A lone aspartate on a strand stands out in a site otherwise built from helices and glycine-rich loops. The site belongs to the target, a phosphohistidine phosphatase from Halomonadaceae, and the binder is a 63-residue minibinder that meets it with two helices.

The target sequence, which may be one domain of the protein: MSDRVMIMRHGKAKPGQPDADRELSERGCHDASRMGAWLAASLDEEWRRPLRVVASPFRRAQQTAILVAEPLGLTVETLELITPDDPVEPVIEWLLKHAAGTPWLLVSHMPLVGELTTRLVEGGRGQGMHFPTAAIASLEADVWAAGCARLSGFHTPADIS

The starting binder: MDEADRKMLARMSRKIAELERKIANGAFSSPEDERRTRRIHRDLTALFLRQVREVAEAEAAAQ

In silico complex, binder last:
Amino acid sequence: MSDRVMIMRHGKAKPGQPDADRELSERGCHDASRMGAWLAASLDEEWRRPLRVVASPFRRAQQTAILVAEPLGLTVETLELITPDDPVEPVIEWLLKHAAGTPWLLVSHMPLVGELTTRLVEGGRGQGMHFPTAAIASLEADVWAAGCARLSGFHTPADIS
Amino acid sequence: MDEADRKMLARMSRKIAELERKIANGAFSSPEDERRTRRIHRDLTALFLRQVREVAEAEAAAQ
Repeated sequence: MSDRVMIMRHGKAKPGQPDADRELSERGCHDASRMGAWLAASLDEEWRRPLRVVASPFRRAQQTAILVAEPLGLTVETLELITPDDPVEPVIEWLLKHAAGTPWLLVSHMPLVGELTTRLVEGGRGQGMHFPTAAIASLEADVWAAGCARLSGFHTPADIS
Repeated sequence: MDEADRKMLARMSRKIAELERKIANGAFSSPEDERRTRRIHRDLTALFLRQVREVAEAEAAAQ
């Protein structure tokens, strides 16, 4: 029985300081909302109903997650382990414990989202997959450990237009 | 032990058993598949044993 996790890069952000407080651009908000509507329309009820959402504490990730969660009727939880410079290994350990039987959407940043996805799918320390802003990787796994996941989908705002 | 720990350990155990059967049967699609399978099996087994120890230590500390 496979579990599901979705990994999302935040939407396009405006420049600004401090970095943690940078907000989404108008395009970033639009893209995040479109990805949320797309998920609401395309997710099977089996996965949509129990779905939970966690986001980095950085403003742009929080804003993205709120916009995505709105059409799903979900609240956003904060995960301190998925800020831009955080290592992949603690995130995998978090998934190992918390994603068994629970589908999650993680909203985070490059390079982490790319490195995490690659590590879960391929198992090695290869170069991380590129994520455009607001892109969502969909993963399936029986156990959330390096090399044990399959990439079942990858969607960007351009793909769902 | 709580429900999350139990689910975690059970899923790791089942995956390890699956990998062990694949290795025992030589059911590899390529030499690359064999190397990947053996690496994942080795790494997941080490992780499993560490998680078993950590859960046991946490339960002992709570008593």

Every structure and every effect on binding described here is computed rather than measured.

On the binder's first helix, R11 forms a salt bridge with that aspartate, target D3. Binder M8 and M12 rest against target L96, K15 lies on target V143, and E18 sits near the like charge of target D142. On the second helix, R36 hydrogen-bonds to the target backbone, I40 covers target G147, L47 and Q51 meet target L96, and R50 pairs with target E93. Each candidate is made from the current lead, the best design so far, and compared with it.

What does R36K+R39Y+I40T do on the second helix? Predicted affinity rises, and this candidate becomes the current lead. K36 keeps the hydrogen bond to the backbone of target V121, gives up the one to G147, and lies against E122 and G147. Where R39 only grazes the target, Y39 hydrogen-bonds to the backbone of E122 and G124 and rests on G123 and G124. T40 still covers target G147. Glycines leave their backbone accessible, which may suit these polar side chains, but the mutations share the credit.

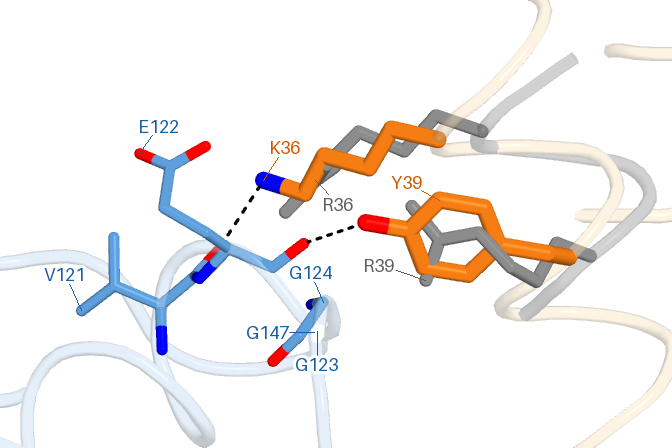
R36K and R39Y beside target V121 to G124 and G147, with old side chains gray, new ones orange and target residues blue. Each close-up shows one of several predicted models, with close polar atoms joined by dashes; some don't hold up in repeat predictions, and the text doesn't count them.

How does K36R+T40M fare? It ranks far lower. R36 lacks the lysine's hydrogen bond to target V121, and M40 only brushes target C148 instead of sitting on G147. Binder A4 and D5 gain contacts with target K97, so the larger side chains may be shifting the whole binder.

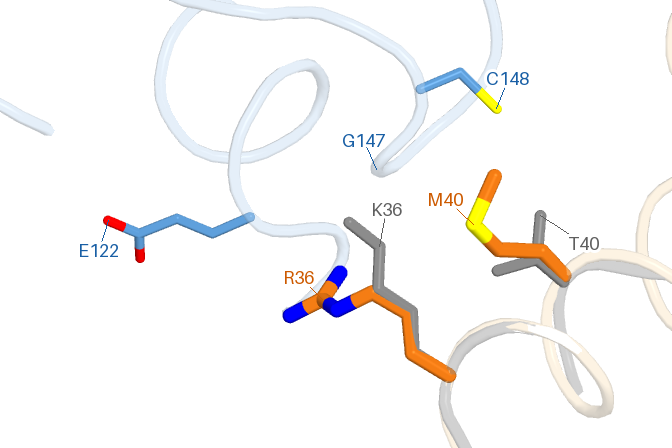
K36R and T40M near target E122, G147 and C148, with the old binder laid onto the new pose.

What follows from D2S+K7G, near the binder's N terminus? The pair is predicted to be beneficial and is carried forward. Loop position 2 has no lasting target contact with either side chain, and G7 gives up the lysine's contact with target A100. Meanwhile, binder R11 gains packing against target V143. Removing a nearby positive side chain may let the arginine settle, though neither mutation is tested alone.

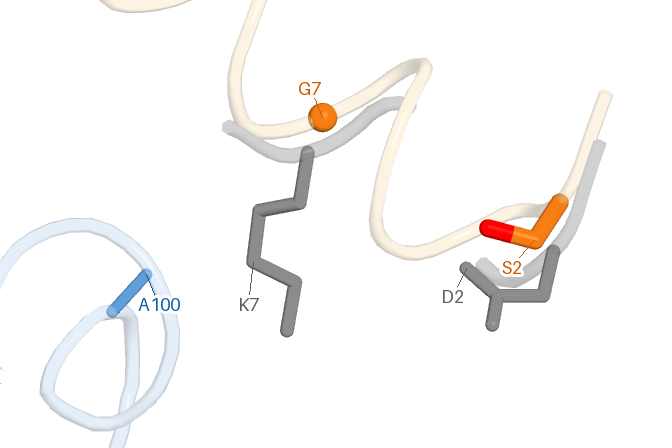
K7G and D2S, with target A100.

Where does M8E+R11N+K36P rank? Far below the current lead, with no reliable placement on the target. M8E puts a charge where methionine lies on target L96 and K97. R11N removes the charge that pairs with target D3, and proline at 36 cannot reproduce the lysine's bond to target V121. Any of these could contribute.

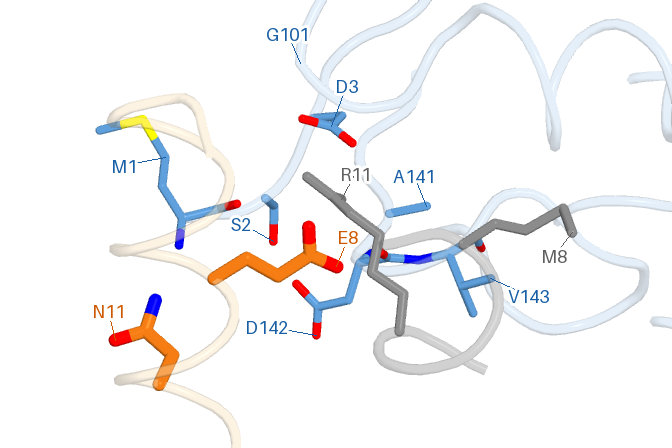
R11N and M8E overlaid on the lead's pose, near target D3, G101, D142 and V143.

What is the effect of R11K+S13A+Q51L? Predicted affinity falls. K11 keeps the positive charge but only skims target D3 and D142, losing the arginine's salt bridge, backbone hydrogen bond and packing. L51 has a looser contact with target L96 than the glutamine does, and binder position 13 stays off the interface. Charge alone may be insufficient at 11, where arginine offers greater reach and more hydrogen-bond donors.

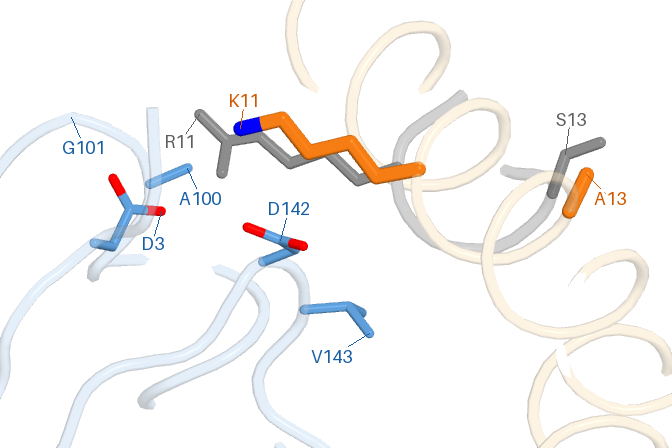
R11K and S13A, with target D3, A100, D142 and V143.

How does the model judge R11F+Y39R+T40K? It finds this candidate much less likely to bind and cannot place it with confidence. Phenylalanine has no way to form the salt bridge to target D3, while K40 brings a long, charged chain to the spot where threonine meets target G147. The effect of replacing Y39, which rests on target G123, cannot be separated from these.

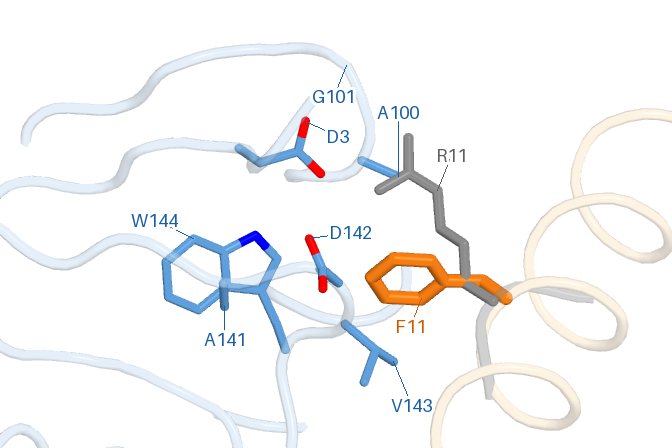
R11F overlaid on the lead's pose, near target D3, A100, D142 and V143.

What comes of M8I+T40L? The pair is predicted to be strongly deleterious. I8 still touches target L96 and K97, and L40 reaches target C148 as well as G147. Elsewhere, however, binder R11, K36 and Q51 lose their packing against target V143, G147 and L96, respectively. A plausible reading is that added bulk at 40, or branching at 8, disturbs the seating of both helices.

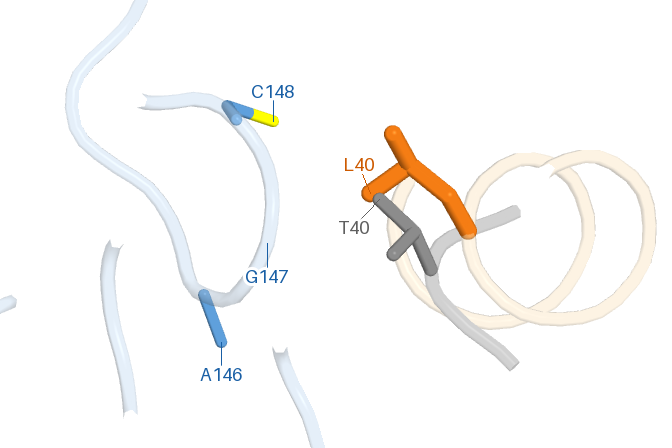
T40L beside target A146, G147 and C148.

How does A10E+Y39R compare? It ranks higher and becomes the current lead. In the outgoing lead, Y39 only rests on target G123, whereas the restored arginine hydrogen-bonds to the backbone of target E122 and lies along G123 and G124. E10, like the alanine, makes no steady contact, and binder K36 loses its packing on target G147. The fuller contact at 39 may explain the gain, although E10 could help indirectly.

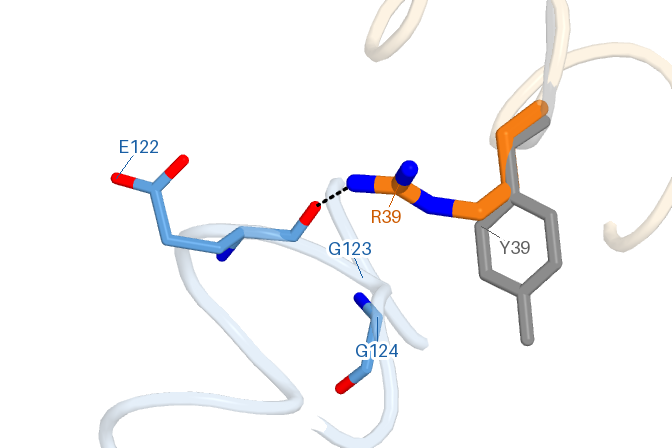
Y39R beside target E122, G123 and G124.

What happens with L44D+L47Y on the second helix? Predicted affinity falls sharply, and no dependable complex emerges. Both leucines touch the target only lightly, L44 at A145 and C148, and L47 at L96 and A145. These neighbors are largely nonpolar, so a carboxylate may be costly to place there, and a tyrosine ring may not fit.

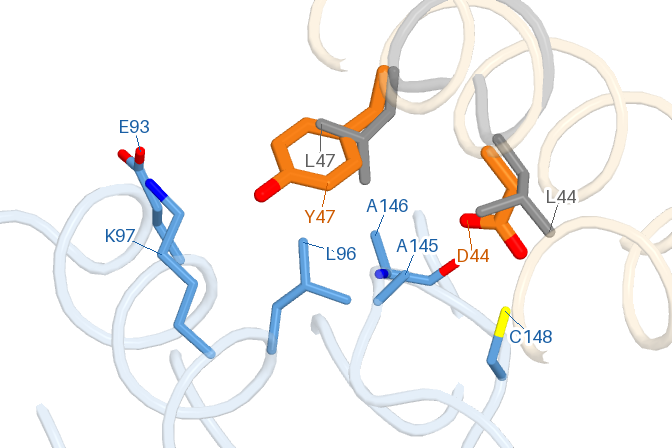
L47Y and L44D overlaid on the lead's pose, near target E93, L96, A145 and C148.

And what of R39T+L47E? It is predicted to be about neutral, so the current lead stays. T39 loses the arginine's contacts with target E122, G123 and G124, and E47 sits close to the like charge of target E93. In exchange, binder Q51 gains a hydrogen bond to target E93, and binder E54 a salt bridge to target K97. These gains may offset the losses.

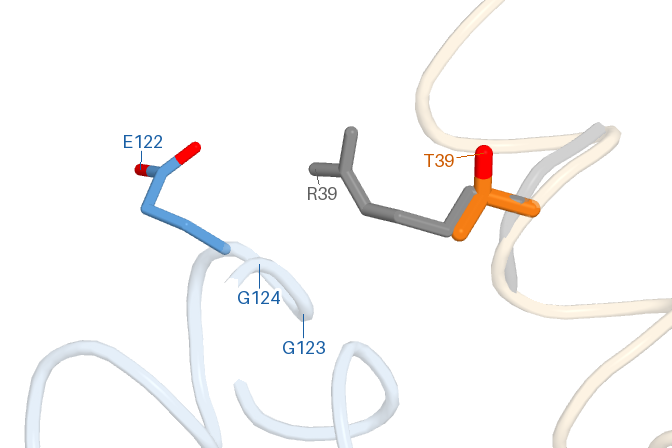
R39T beside target E122, G123 and G124.

Where does R11F+L44M land? It ranks far lower, with its position on the target unresolved. Methionine preserves the nonpolar character of binder position 44, near target A145 and C148. The loss of the salt bridge to target D3 is therefore the likelier cause, though it is not isolated.

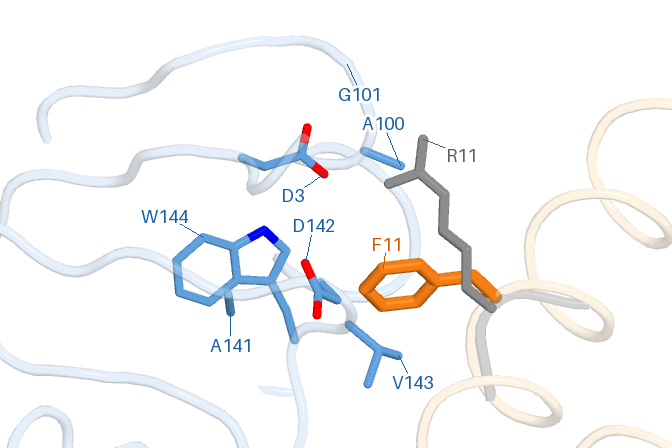
R11F overlaid on the lead's pose, among target D3, A100, V143 and W144.

What does R11E+E18Y do on the first helix? By the model, binding becomes much less likely, and no trustworthy pose is found. Y18 removes a negative charge from beside target D142, but E11 puts one where arginine pairs with target D3. Turning that attraction into repulsion probably outweighs any relief at 18.

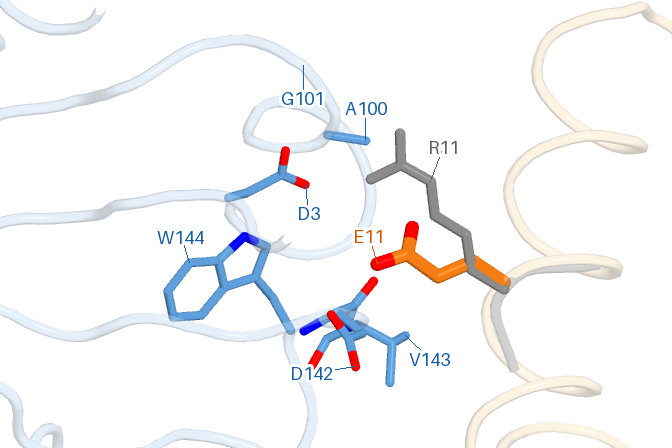
R11E overlaid on the lead's pose, near target D3, A100, D142 and V143.

How does R11K+M12H turn out? Predicted affinity drops steeply, and the binder has no clear placement. Lysine again replaces the arginine that spans target D3, A100 and V143, while a polar ring replaces a methionine that just reaches target V143. The drop is larger than with the earlier R11K candidate, so H12 may add a cost, although the backgrounds differ.

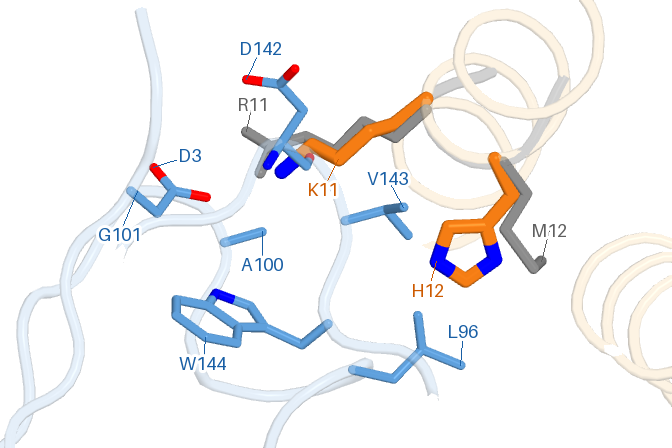
R11K and M12H overlaid on the lead's pose, near target D3, L96, A100 and V143.

What about K36R+T40I, which restores two starting residues? This candidate ranks lower. R36 hydrogen-bonds to the backbone of target V121, E122 and G147, where lysine bonds only to V121, and I40 covers target G147 as threonine does. Yet binder R39 loses its packing on target G123 and G124. Extra hydrogen bonds at one position may come at a neighbor's expense.

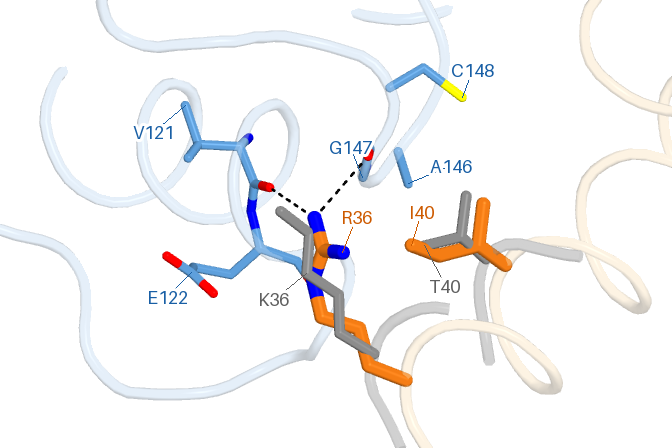
K36R and T40I beside target V121, E122 and G147.

What results from R11L+T40L? The change is predicted to be highly deleterious, leaving no convincing pose. Leucine at 11 might still touch target A100 and V143, but it cannot pair with D3. Leucine at 40 again adds bulk over target G147, so both helices may suffer.

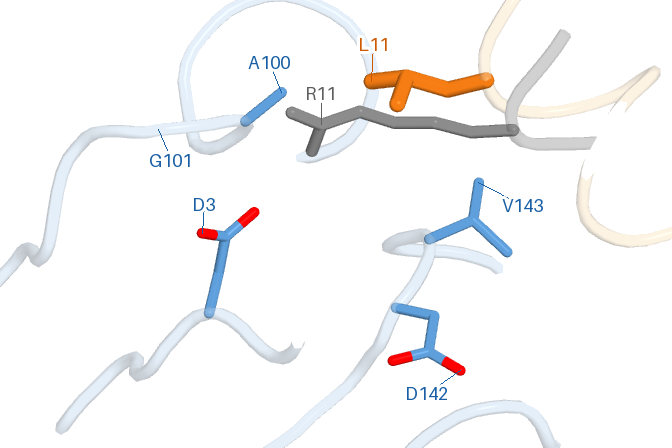
R11L near target D3, A100, D142 and V143.

How do the loop mutations S2D+A27D compare? Predicted affinity is essentially unchanged, and neither is kept. Neither binder position has a stable target contact before or after. Since S2D undoes half of D2S+K7G, the result hints that K7G matters more in that pair.

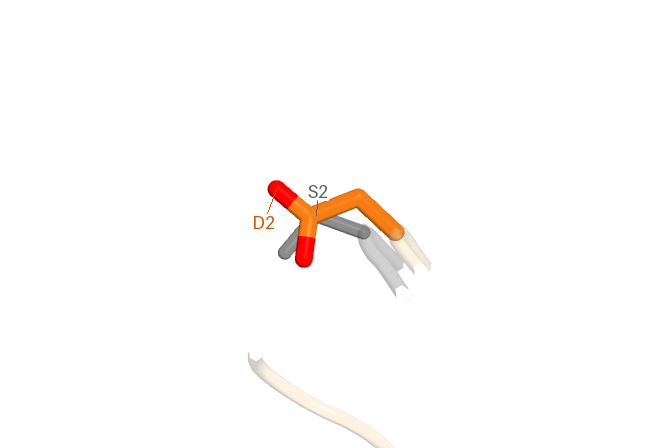
S2D, with no target residue close enough to be drawn.

What is the outcome of E18D+K36P? The model rates it less likely to bind. The shorter D18 withdraws from the like charge of target D142, but P36 loses both the hydrogen bond to target V121 and the packing on E122. Those losses, perhaps with proline's tendency to distort a helix, seem to dominate.

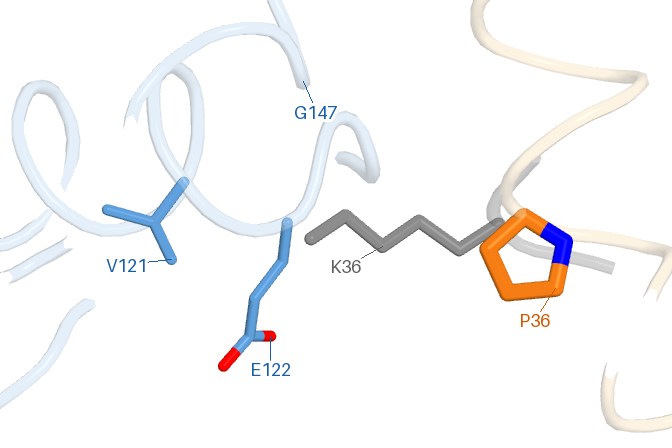
K36P beside target V121, E122 and G147.

Where does R11M+R39L+L44Y stand? It ranks much lower, and the model settles on no reliable complex. Nonpolar side chains can supply neither the salt bridge from 11 to target D3 nor the hydrogen bond from 39 to the backbone of target E122. Y44 may also crowd target A145 and C148.

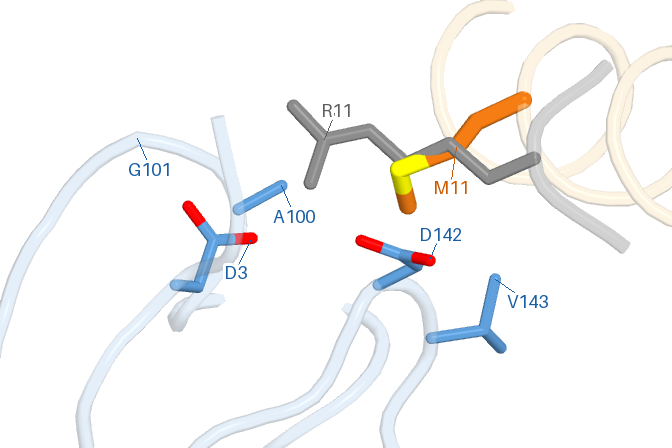
R11M near target D3, A100, D142 and V143.

How does R11H+K36L perform? Predicted affinity falls a long way, again without a credible pose. Histidine is shorter than arginine and mostly uncharged, making it an unlikely partner for target D3. Leucine at 36 has no side-chain donor for the backbone of target V121.

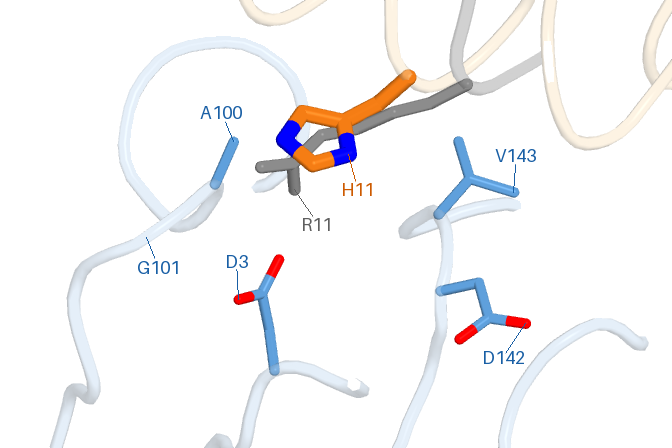
R11H near target D3, A100, D142 and V143.

The best design overall is the lead produced by A10E+Y39R. It carries D2S+K7G+A10E+R36K+I40T, with position 39 back at its original arginine. It ranks far higher than the start, and its interface is predicted with confidence.

Its sequence: MSEADRGMLERMSRKIAELERKIANGAFSSPEDERKTRRTHRDLTALFLRQVREVAEAEAAAQ

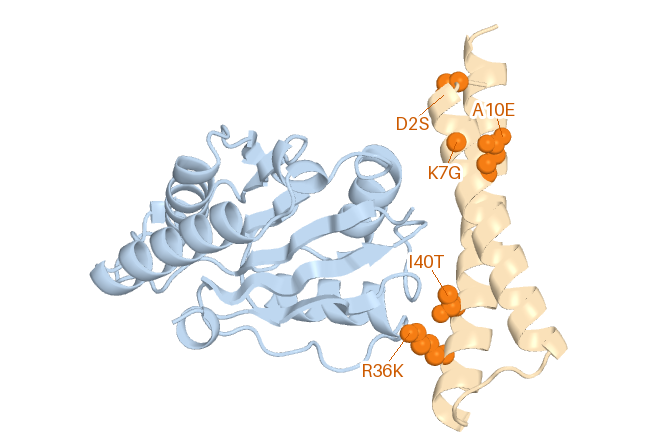
The whole final complex, with the target pale blue, the binder pale orange and side chains that differ from the start as orange spheres.

The predictions favor, most consistently, an arginine at binder position 11 that pairs with target D3 and lies against A100 and V143. Every candidate that replaces it ranks lower, even with lysine, although each carries other mutations too. Around it, binder M8 and Q51 pack against target L96, and K15 against target V143 and C148.

On the second helix, the predictions favor hydrogen-bond donors that reach the target's backbone: lysine at 36 for target V121, and arginine at 39 for target E122. Position 39 is the more forgiving, since tyrosine appears in earlier leads and threonine in a neutral candidate. Position 40 does best with a compact threonine over target G147.

The changes to avoid, by the model, are bulk at 40, proline or leucine at 36, and replacement of the leucine at 44, though all are seen only in combinations. Binder E18 and E54 remain near the like charges of target D142 and E93, and no candidate shows whether relieving either alone would raise predicted affinity.